Antibody Fv variants against a Bacillota DNA starvation/stationary phase protection protein

A surface crowded with charged side chains is already well served by water, and a binder has to repay the cost of displacing that water. This site on the DNA starvation/stationary phase protection protein from Bacillota posed that problem. It was mostly helical, with acidic and basic residues interspersed among a few leucines and a phenylalanine, and it included a short stretch of loop.

Target sequence: MKKLNTYLANLAFGNVKLHNLHWNLEGSQFKQVHEYLEVLYDEGFAYLDEVAELLKMQGITPLSSMKEYVAETTLSDLEQRSFTDREAIELALEYVKEMNEFALDVRKAADEEGNFYVANMMEDHSTAYLKHKWFLSSMLKNLK

Starting Fv: VH: QITLKESGPTLVKPTQTLTLTCTVSGFSEGSYRDHWIRQPPGKALEWLGVIRGNGYPYYNAAFMSRLTITKDNSKNQVVLTMNNMDPVDTATYYCARIDLVYDENAYWGQGTLVTVSS VL: DIQMTQSPSSLSASVGDRVTITCKASQDIFLELAWYQQKPGKAPKLLIYDANERVTGVPDRFSGSGYGTDFTFTISSLQPEDIATYFCQQDLYYQWTFGQGTKLEIK

A model of the two together, with the target as the first chain:
């Protein structure tokens, strides 16, 4: 359950990173990349609520403040700057790969505890992250 | 051009602690992960653990009570520490750096044979 | 853990032969599989990533296919320099697991 709260922090922290990319994108594929980043952070925000509510349903207080998210996240911060299409796609791909790895780590811990609600949720999130990995990798291959 | 080289003792006595250092040369920009893998003579590769760029490690559960992986970015080094060595731990030890974004970019060290015996 | 079962454990073939090695994952790993070549005394060399993508510079006689749990590695026309042990490796998760290897020999 501590790992699930860390995953929650990663979702919150990662949401800010995705918005940084979304707002500061400067590239020839702007509309396509800009809109895909929105898909990612909208999904991440939905997951944030799902995870927080699941923690509450299991009697665990979810991390709920920016100080807690910054202190608990395992993600690296992203400094504000402008990003090319390539840079934004590369950083988004890094994000989905890191989130997938952490979701599967949470799933493993949940499975060992017999917590199939958490394990099932992490499987669903991992499937989504793998689909995003496929899309983002394909976007990199086709990028001029 | 990125190269990796494992260094440390080639002979260790049972119960001693092994420390191996992976030195990375020719580092390029990007996100990456550094892995430690070993290969007992004539046997399959065994994954030991990984450390992320931010210093966060993951370990193989079979070894995690005995393993520590750390990195020193100022020296471009990744360090494996393995406690309580036993003759069954005799193997060639490899470090590998994997590009997180571009999956084809996988860089392995030459390996170093570590023998554990009295 | 995701276990990788590789077949056969050894194989002897003639130059020019088509060689096929299979790998089975204990759970669905989608396309997250790599194939490595390891020559005696050398580190493993990545040949195929994402089940079917050839690394730049790898000859086109090497190919991979498969999806989910069942994967195949093929050498379309065996060459003398292809003597090596070949491994599959799953990369779905940060914890890697390897097949036991297939030792390939030339008759």
């Amino acid at each position: 359950m501590k790992k699930l709260n860390t995953y929650l922090a990663n979702l919150a922290f990662g949401n800010v990173k995705l918005h940084n990319l979304h707002w500061n994108l400067e590239g020839s594929q702007f509309k396509q990349v800009h809109e895909y980043l929105e898909v990612l952070y909208d999904e991440g925000f939905a997951y944030l609520d799902e995870v927080a509510e699941l923690l509450k349903m299991q009697g665990i207080t979810p991390l709920s403040s920016m100080k807690e998210y910054v202190a608990e996240t395992t993600l690296s911060d992203l400094e504000q700057r402008s990003f090319t299409d390539r840079e934004a796609i590369e950083l988004a791909l890094e994000y989905v790969k890191e989130m997938n790895e952490f979701a599967l780590d949470v799933r493993k811990a949940a499975d060992e505890e017999g917590n199939f609600y958490v394990a099932n949720m992490m499987e669903d999130h991992s499937t989504a992250y793998l689909k995003h990995k496929w899309f983002l990798s394909s976007m990199l291959k086709n990028l001029k | 051009q990125i190269t990796l080289k494992e260094s440390g003792p080639t002979l260790v006595k049972p119960t001693q602690t092994l420390t191996l250092t992976c030195t990375v040369s020719g580092f390029s920009e990007g996100s990456y992960r550094d892995h430690w893998i070993r290969q007992p003579p004539g046997k399959a590769l065994e994954w030991l653990g990984v450390i992320r760029g931010n210093g966060y490690p993951y370990y193989n559960a079979a070894f995690m009570s005995r393993l520590t992986i750390t990195k020193d970015n100022s020296k471009n080094q990744v360090v494996l520490t393995m406690n309580n060595m036993d003759p069954v731990d005799t193997a060639t030890y490899y470090c590998a750096r994997i590009d997180l974004v571009y999956d084809e970019n996988a860089y392995w060290g030459q390996g170093t044979l570590v023998t554990v015996s009295s | 853990d995701i276990q990788m079962t590789q077949s056969p454990s050894s194989l002897s073939a003639s130059v020019g032969d088509r060689v096929t090695i299979t790998c089975k994952a204990s759970q669905d790993i989608f396309l997250e599989l790599a194939w490595y070549q390891q020559k005696p005394g050398k580190a493993p060399k990545l040949l195929i990533y994402d089940a079917n993508e050839r690394v730049t510079g790898v000859p086109d006689r090497f190919s991979g296919s498969g999806y989910g749990t069942d994967f195949t590695f093929t050498i379309s026309s065996l060459q003398p320099e292809d003597i090596a042990t070949y491994f599959c490796q799953q990369d779905l998760y940060y914890q890697w697991t390897f097949g036991q290897g297939t030792k390939l020999e030339i008759k």

Binder residues carry the prefix H: for the heavy chain or L: for the light chain, and residues without a prefix belong to the target. Numbering runs sequentially along each chain and follows no antibody scheme. All structures and binding effects were computed, and experiments would be needed to confirm them.

1. H:p.Tyr102Gln/L:p.Tyr93Asn greatly reduced predicted binding relative to the starting design. In CDR-H3, H:Tyr102 had hydrogen-bonded to Arg86 and Glu90 and rested against Glu90, while L:Tyr93 in CDR-L3 had lain against Leu104. The variant could not be placed reliably on the target, so its new contacts were unknown. Exchanging two aromatic rings for smaller amides may have removed useful surface, but the two effects could not be separated.

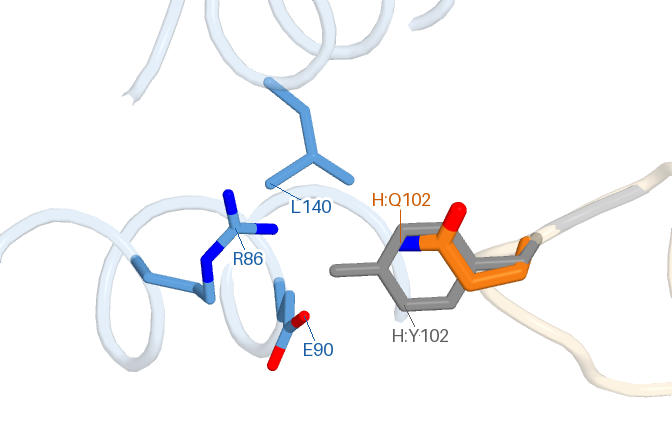
H:p.Tyr102Gln beside Arg86, Glu90 and Leu140, with the old side chain in gray, the new one in orange and target residues in blue. Dashes in these pictures mark polar contacts in a single prediction; the text follows the consensus of the predictions, so the two can differ.

2. H:p.Asn54Trp was predicted to bind far worse than the start. H:Asn54 in CDR-H2 had formed a hydrogen bond to the backbone of Thr74 in the target loop. No dependable model of the complex emerged with tryptophan. A backbone hydrogen bond requires a close, well-aligned approach, which the bulky indole probably could not reproduce.

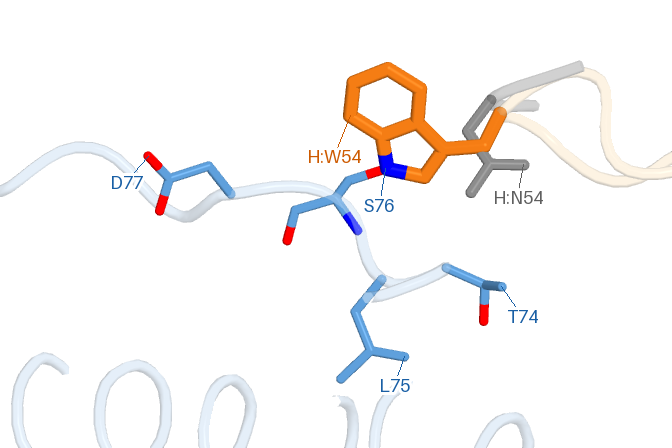
H:p.Asn54Trp near Thr74, Leu75, Ser76 and Asp77, with the variant superimposed on the earlier design's pose.

3. With H:p.Tyr58Val/H:p.Tyr102Asn, the modelled interaction became much weaker, and the starting design was retained. H:Tyr58 in CDR-H2 had only grazed Phe102 and Asp105, whereas H:Tyr102 had bonded to Arg86 and Glu90. The variant's binding geometry was uncertain. As in variant 1, loss of H:Tyr102 was a plausible cause, although neither variant isolated it.

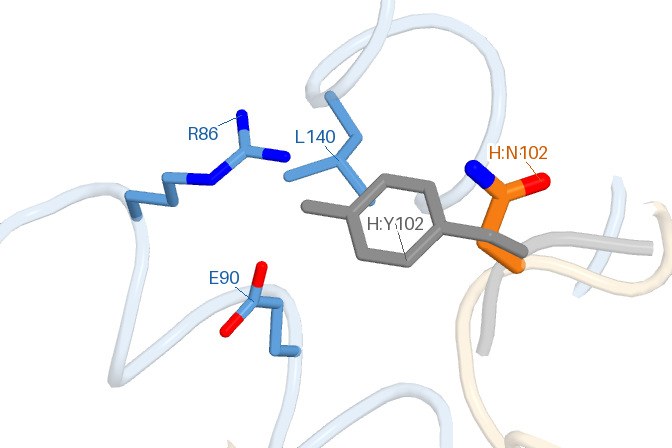
H:p.Tyr102Asn with target residues Arg86, Glu90 and Leu140.

4. L:p.Tyr93Gln greatly improved predicted binding and gave the best design so far. The CDR-L3 tyrosine had contacted Leu104, while the glutamine made no persistent contact in this model. Elsewhere, H:Arg52 gained hydrogen bonds to the side chain and backbone of Thr74, and H:Leu100 took its place in packing against Glu98. The local contacts did not explain the gain, though removing the ring may have let the Fv settle differently.

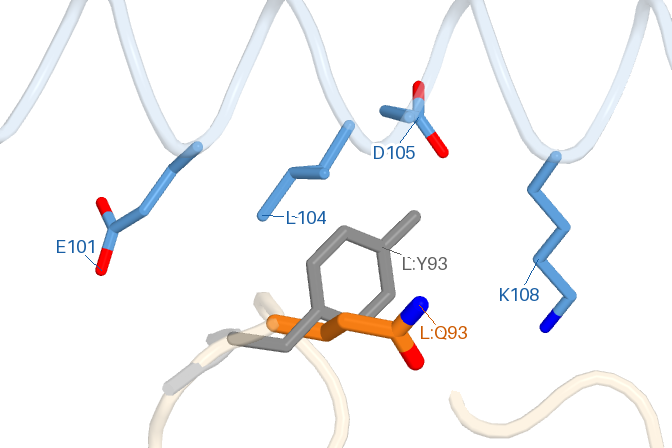
L:p.Tyr93Gln near Glu101, Leu104, Asp105 and Lys108.

5. L:p.Tyr94Lys was predicted to bind worse than variant 4 and was dropped. In CDR-L3, L:Tyr94 had lain across Glu101, Phe102 and Asp105. Lysine kept only the Glu101 contact and formed no salt bridge despite its acidic neighbours, and H:Arg52 lost one hydrogen bond to Thr74. A broad ring appeared to suit this patch better than a flexible chain with a complementary charge.

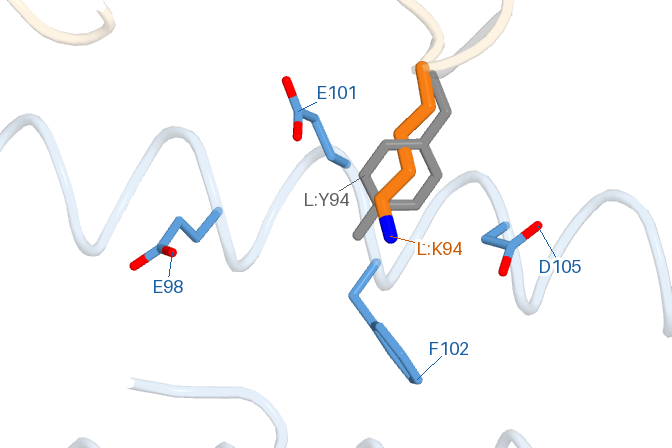
L:p.Tyr94Lys alongside Glu98, Glu101, Phe102 and Asp105.

6. H:p.Ser31Tyr/L:p.Phe30Leu made the modelled interaction far weaker than in the best design so far. H:Ser31 in CDR-H1 had sat against Glu94 and hydrogen-bonded to it, and L:Phe30 in CDR-L1 had contacted Leu130. The new complex was too uncertain for contacts to be assigned. Crowding near Glu94, poorer coverage of Leu130 or both could have been responsible.

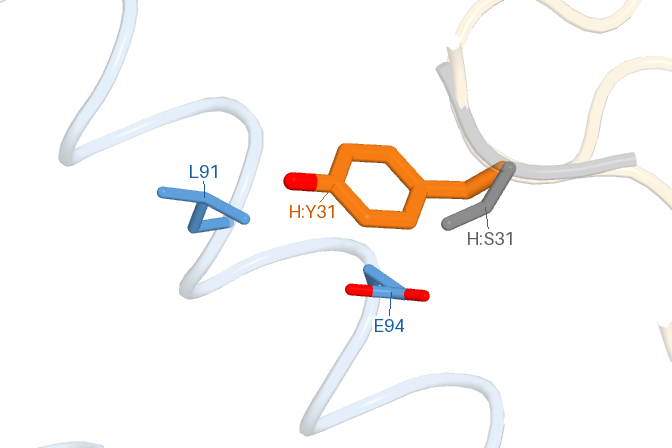
H:p.Ser31Tyr next to Leu91 and Glu94.

7. H:p.Tyr58Ser/L:p.Glu32Asp left predicted binding essentially unchanged and was not carried forward. In CDR-L1, the shorter L:Asp32 kept the salt bridge to Lys133 but gave up packing against Leu130 and Lys133. H:Ser58 lost the tyrosine's marginal contacts with Phe102 and Asp105, and H:Arg52 lost its bonds to Thr74 and Glu98. Those contacts seemed dispensable here, unless the two changes offset each other.

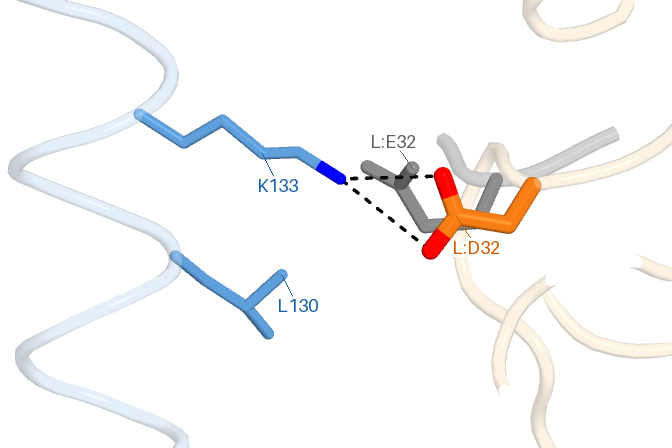
L:p.Glu32Asp with Leu130 and Lys133.

8. L:p.Glu32Leu reduced predicted binding compared with variant 4. Glutamate had rested against Leu130 and Lys133 and paired with the lysine's charge, whereas leucine only brushed them. L:Leu92 also lost contact with Leu130, L:Tyr94 with Phe102, and H:Arg52 its bond to the Thr74 backbone. Since aspartate had been tolerated in variant 7, negative charge probably mattered more here than side-chain length.

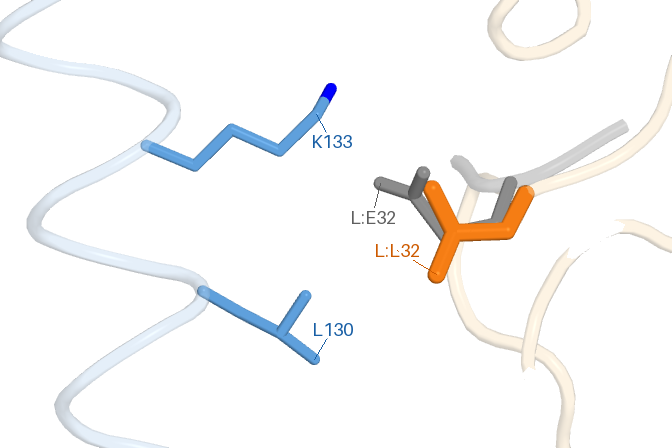
L:p.Glu32Leu with Leu130 and Lys133.

9. After H:p.Arg33Gln, the modelled interaction was weaker, and variant 4 remained the best design so far. The salt bridge from this CDR-H1 position to Glu101 became a hydrogen bond, and H:Leu100 no longer packed against Lys97. New packing of H:Arg52 against Glu98 and H:Tyr58 against Phe102 did not compensate. This acidic stretch of helix apparently favored a full positive charge at H:33 over a neutral donor.

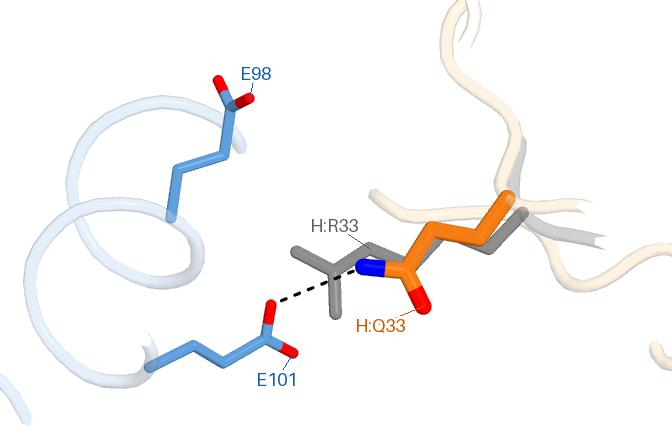
H:p.Arg33Gln near Glu98 and Glu101.

10. H:p.Arg52Gln was predicted to bind better than variant 4 and was carried forward. The CDR-H2 arginine had packed against Thr74, hydrogen-bonded to it and formed a salt bridge with Glu98, yet glutamine made only glancing contact with either. The contacts therefore did not account for the result. One possibility was that arginine's bonds, which had come and gone in earlier variants, did not repay the cost of desolvating and ordering it.

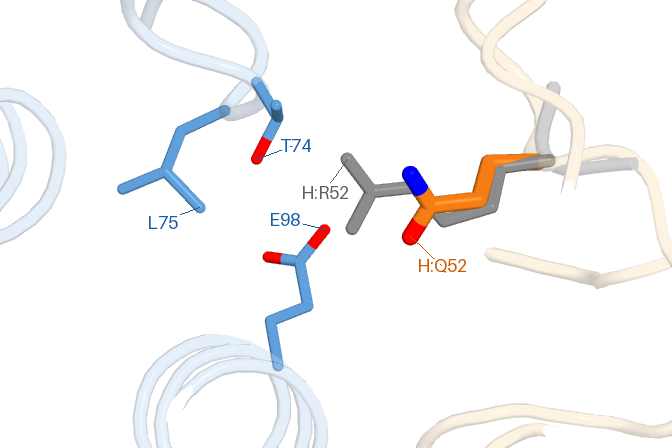
H:p.Arg52Gln beside Thr74, Leu75 and Glu98.

11. With H:p.Asp103Glu/L:p.Gln95Pro, predicted binding improved over variant 10, and both changes were kept. The CDR-H3 acid bridged Lys97 and Lys133 before and after, and L:95 in CDR-L3 remained in faint contact with Lys108. Elsewhere, H:Arg33 gained a salt bridge to Glu98, H:Gln52 bonded to the Thr74 backbone and H:Tyr56 reached Phe102. Packing of H:Leu100 against Glu98 and L:Tyr94 against Phe102 was lost, as was a bond from the H:Val101 backbone to Lys97. A longer acid or a loop stiffened by proline might have adjusted the fit, but neither was tested alone.

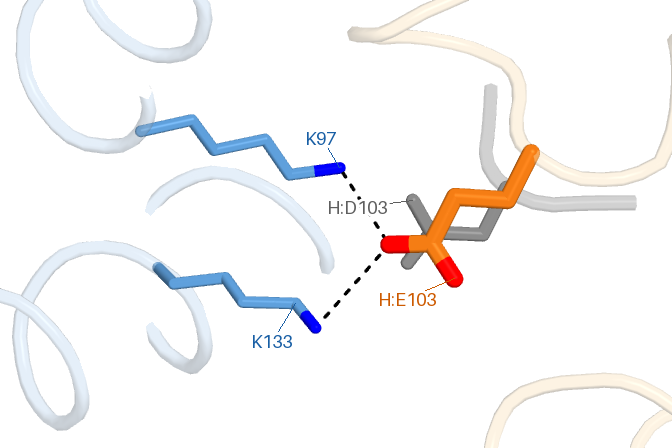
H:p.Asp103Glu with Lys97 and Lys133.

12. H:p.Tyr56Arg/H:p.Tyr58Arg weakened the modelled interaction relative to variant 11. Both CDR-H2 tyrosines had contacted Phe102, with H:Tyr56 also against Thr74 and H:Tyr58 against Asp105. H:Arg56 stayed against Thr74 and bonded to the Thr73 and Thr74 backbone, while H:Arg58 formed a salt bridge with Asp105. Neither packed against Phe102, and H:Gln52 lost its bond to Thr74. The added polar contacts seemed a poor exchange for aromatic packing.

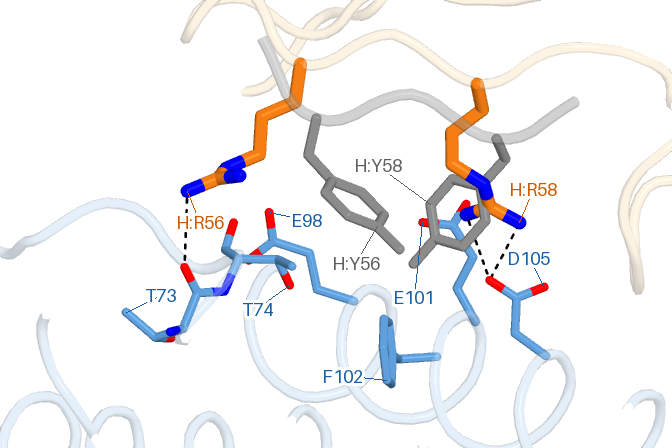
H:p.Tyr56Arg/H:p.Tyr58Arg among Thr73, Thr74, Glu98, Glu101, Phe102 and Asp105.

13. For L:p.Glu53Trp, predicted binding was about the same as for the best design so far, and the change was not kept. This CDR-L2 position traded a salt bridge with Lys141 for packing against it, and L:Glu32 gained packing against Lys133. Lysine offers both a charged tip and a hydrocarbon stem, which may explain why either partner served.

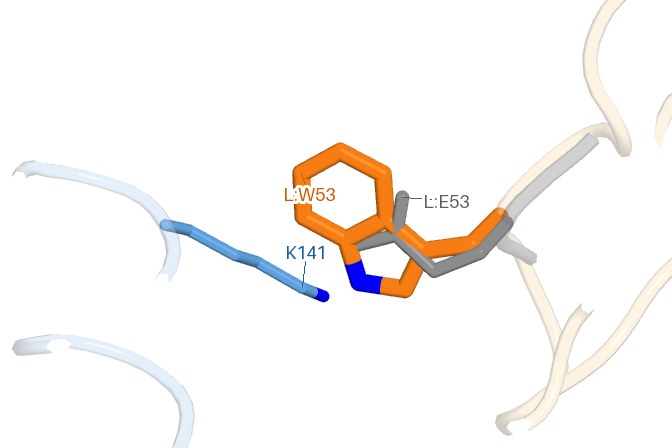
L:p.Glu53Trp next to Lys141.

14. H:p.Val101Asn/H:p.Tyr102Asn was predicted to bind worse than variant 11. In CDR-H3, H:Val101 had rested against Glu90 and Glu94, and its replacement bonded to the Glu90 backbone and contacted Leu93 and Glu94. H:Asn102 made no lasting contact, giving up the tyrosine's hydrogen bonds to Arg86 and Glu90 and its packing against Glu90 and Leu140. The shorter reach at H:102 was the likelier cause, although the paired changes left this unproven.

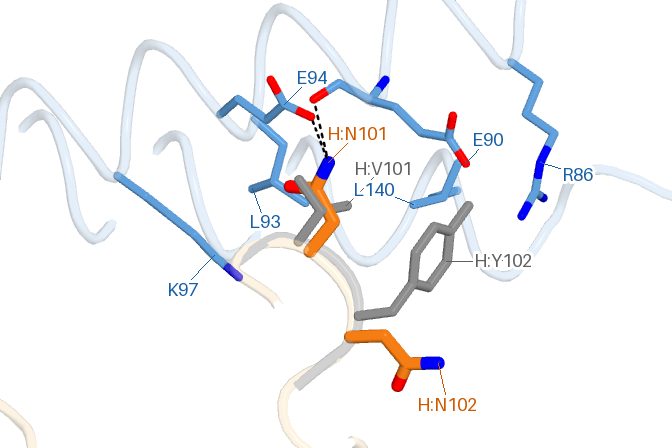
H:p.Val101Asn/H:p.Tyr102Asn among Arg86, Glu90, Leu93, Glu94, Lys97 and Leu140.

The best design overall was variant 11, which carried H:p.Arg52Gln/H:p.Asp103Glu/L:p.Tyr93Gln/L:p.Gln95Pro. It was predicted to bind far better than the start, and its interface was modelled with confidence.

Final Fv: VH: QITLKESGPTLVKPTQTLTLTCTVSGFSEGSYRDHWIRQPPGKALEWLGVIQGNGYPYYNAAFMSRLTITKDNSKNQVVLTMNNMDPVDTATYYCARIDLVYEENAYWGQGTLVTVSS VL: DIQMTQSPSSLSASVGDRVTITCKASQDIFLELAWYQQKPGKAPKLLIYDANERVTGVPDRFSGSGYGTDFTFTISSLQPEDIATYFCQQDLQYPWTFGQGTKLEIK

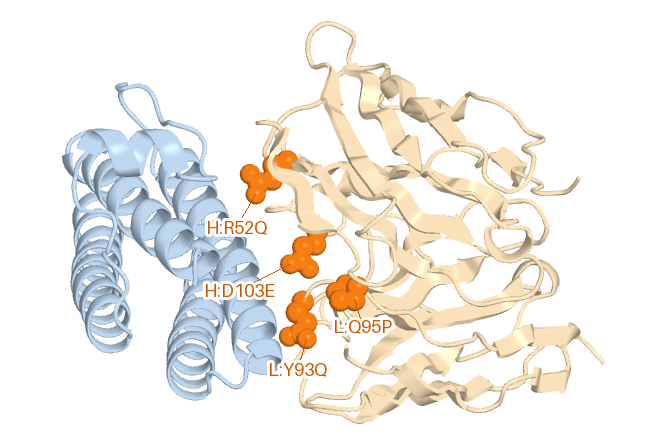
The whole final complex, with the target in pale blue, the binder in pale orange and side chains that differ from the start as orange spheres.

Overall, the predictions favored matched charges at particular positions: arginine at H:33 facing Glu98 and Glu101, and an acid at L:32 facing Lys133. The final model also paired H:Glu103 with Lys97 and Lys133, and L:Asp50 with Lys133. Tyrosine was preferred at L:94 against Glu101 and, on the evidence of paired changes, at H:102 by Arg86, Glu90 and Leu140 and at H:56 and H:58 over Phe102. Nonpolar contacts came from H:Leu100 and H:Val101 along Glu90 to Lys97, and from L:Phe30 and L:Leu92 around Leu130, though none was changed alone. Small polar residues supplied hydrogen bonds, H:Asn54 to the Thr74 loop and H:Ser31 to Glu94.

The predictions also favored glutamine over tyrosine at L:93 and over arginine at H:52, while L:53 accepted either glutamate or tryptophan. They argued against a bulky ring at H:54, neutralizing H:33 or L:32, shortening H:102 to an amide, and replacing interface tyrosines with lysine or arginine merely because acids lay nearby.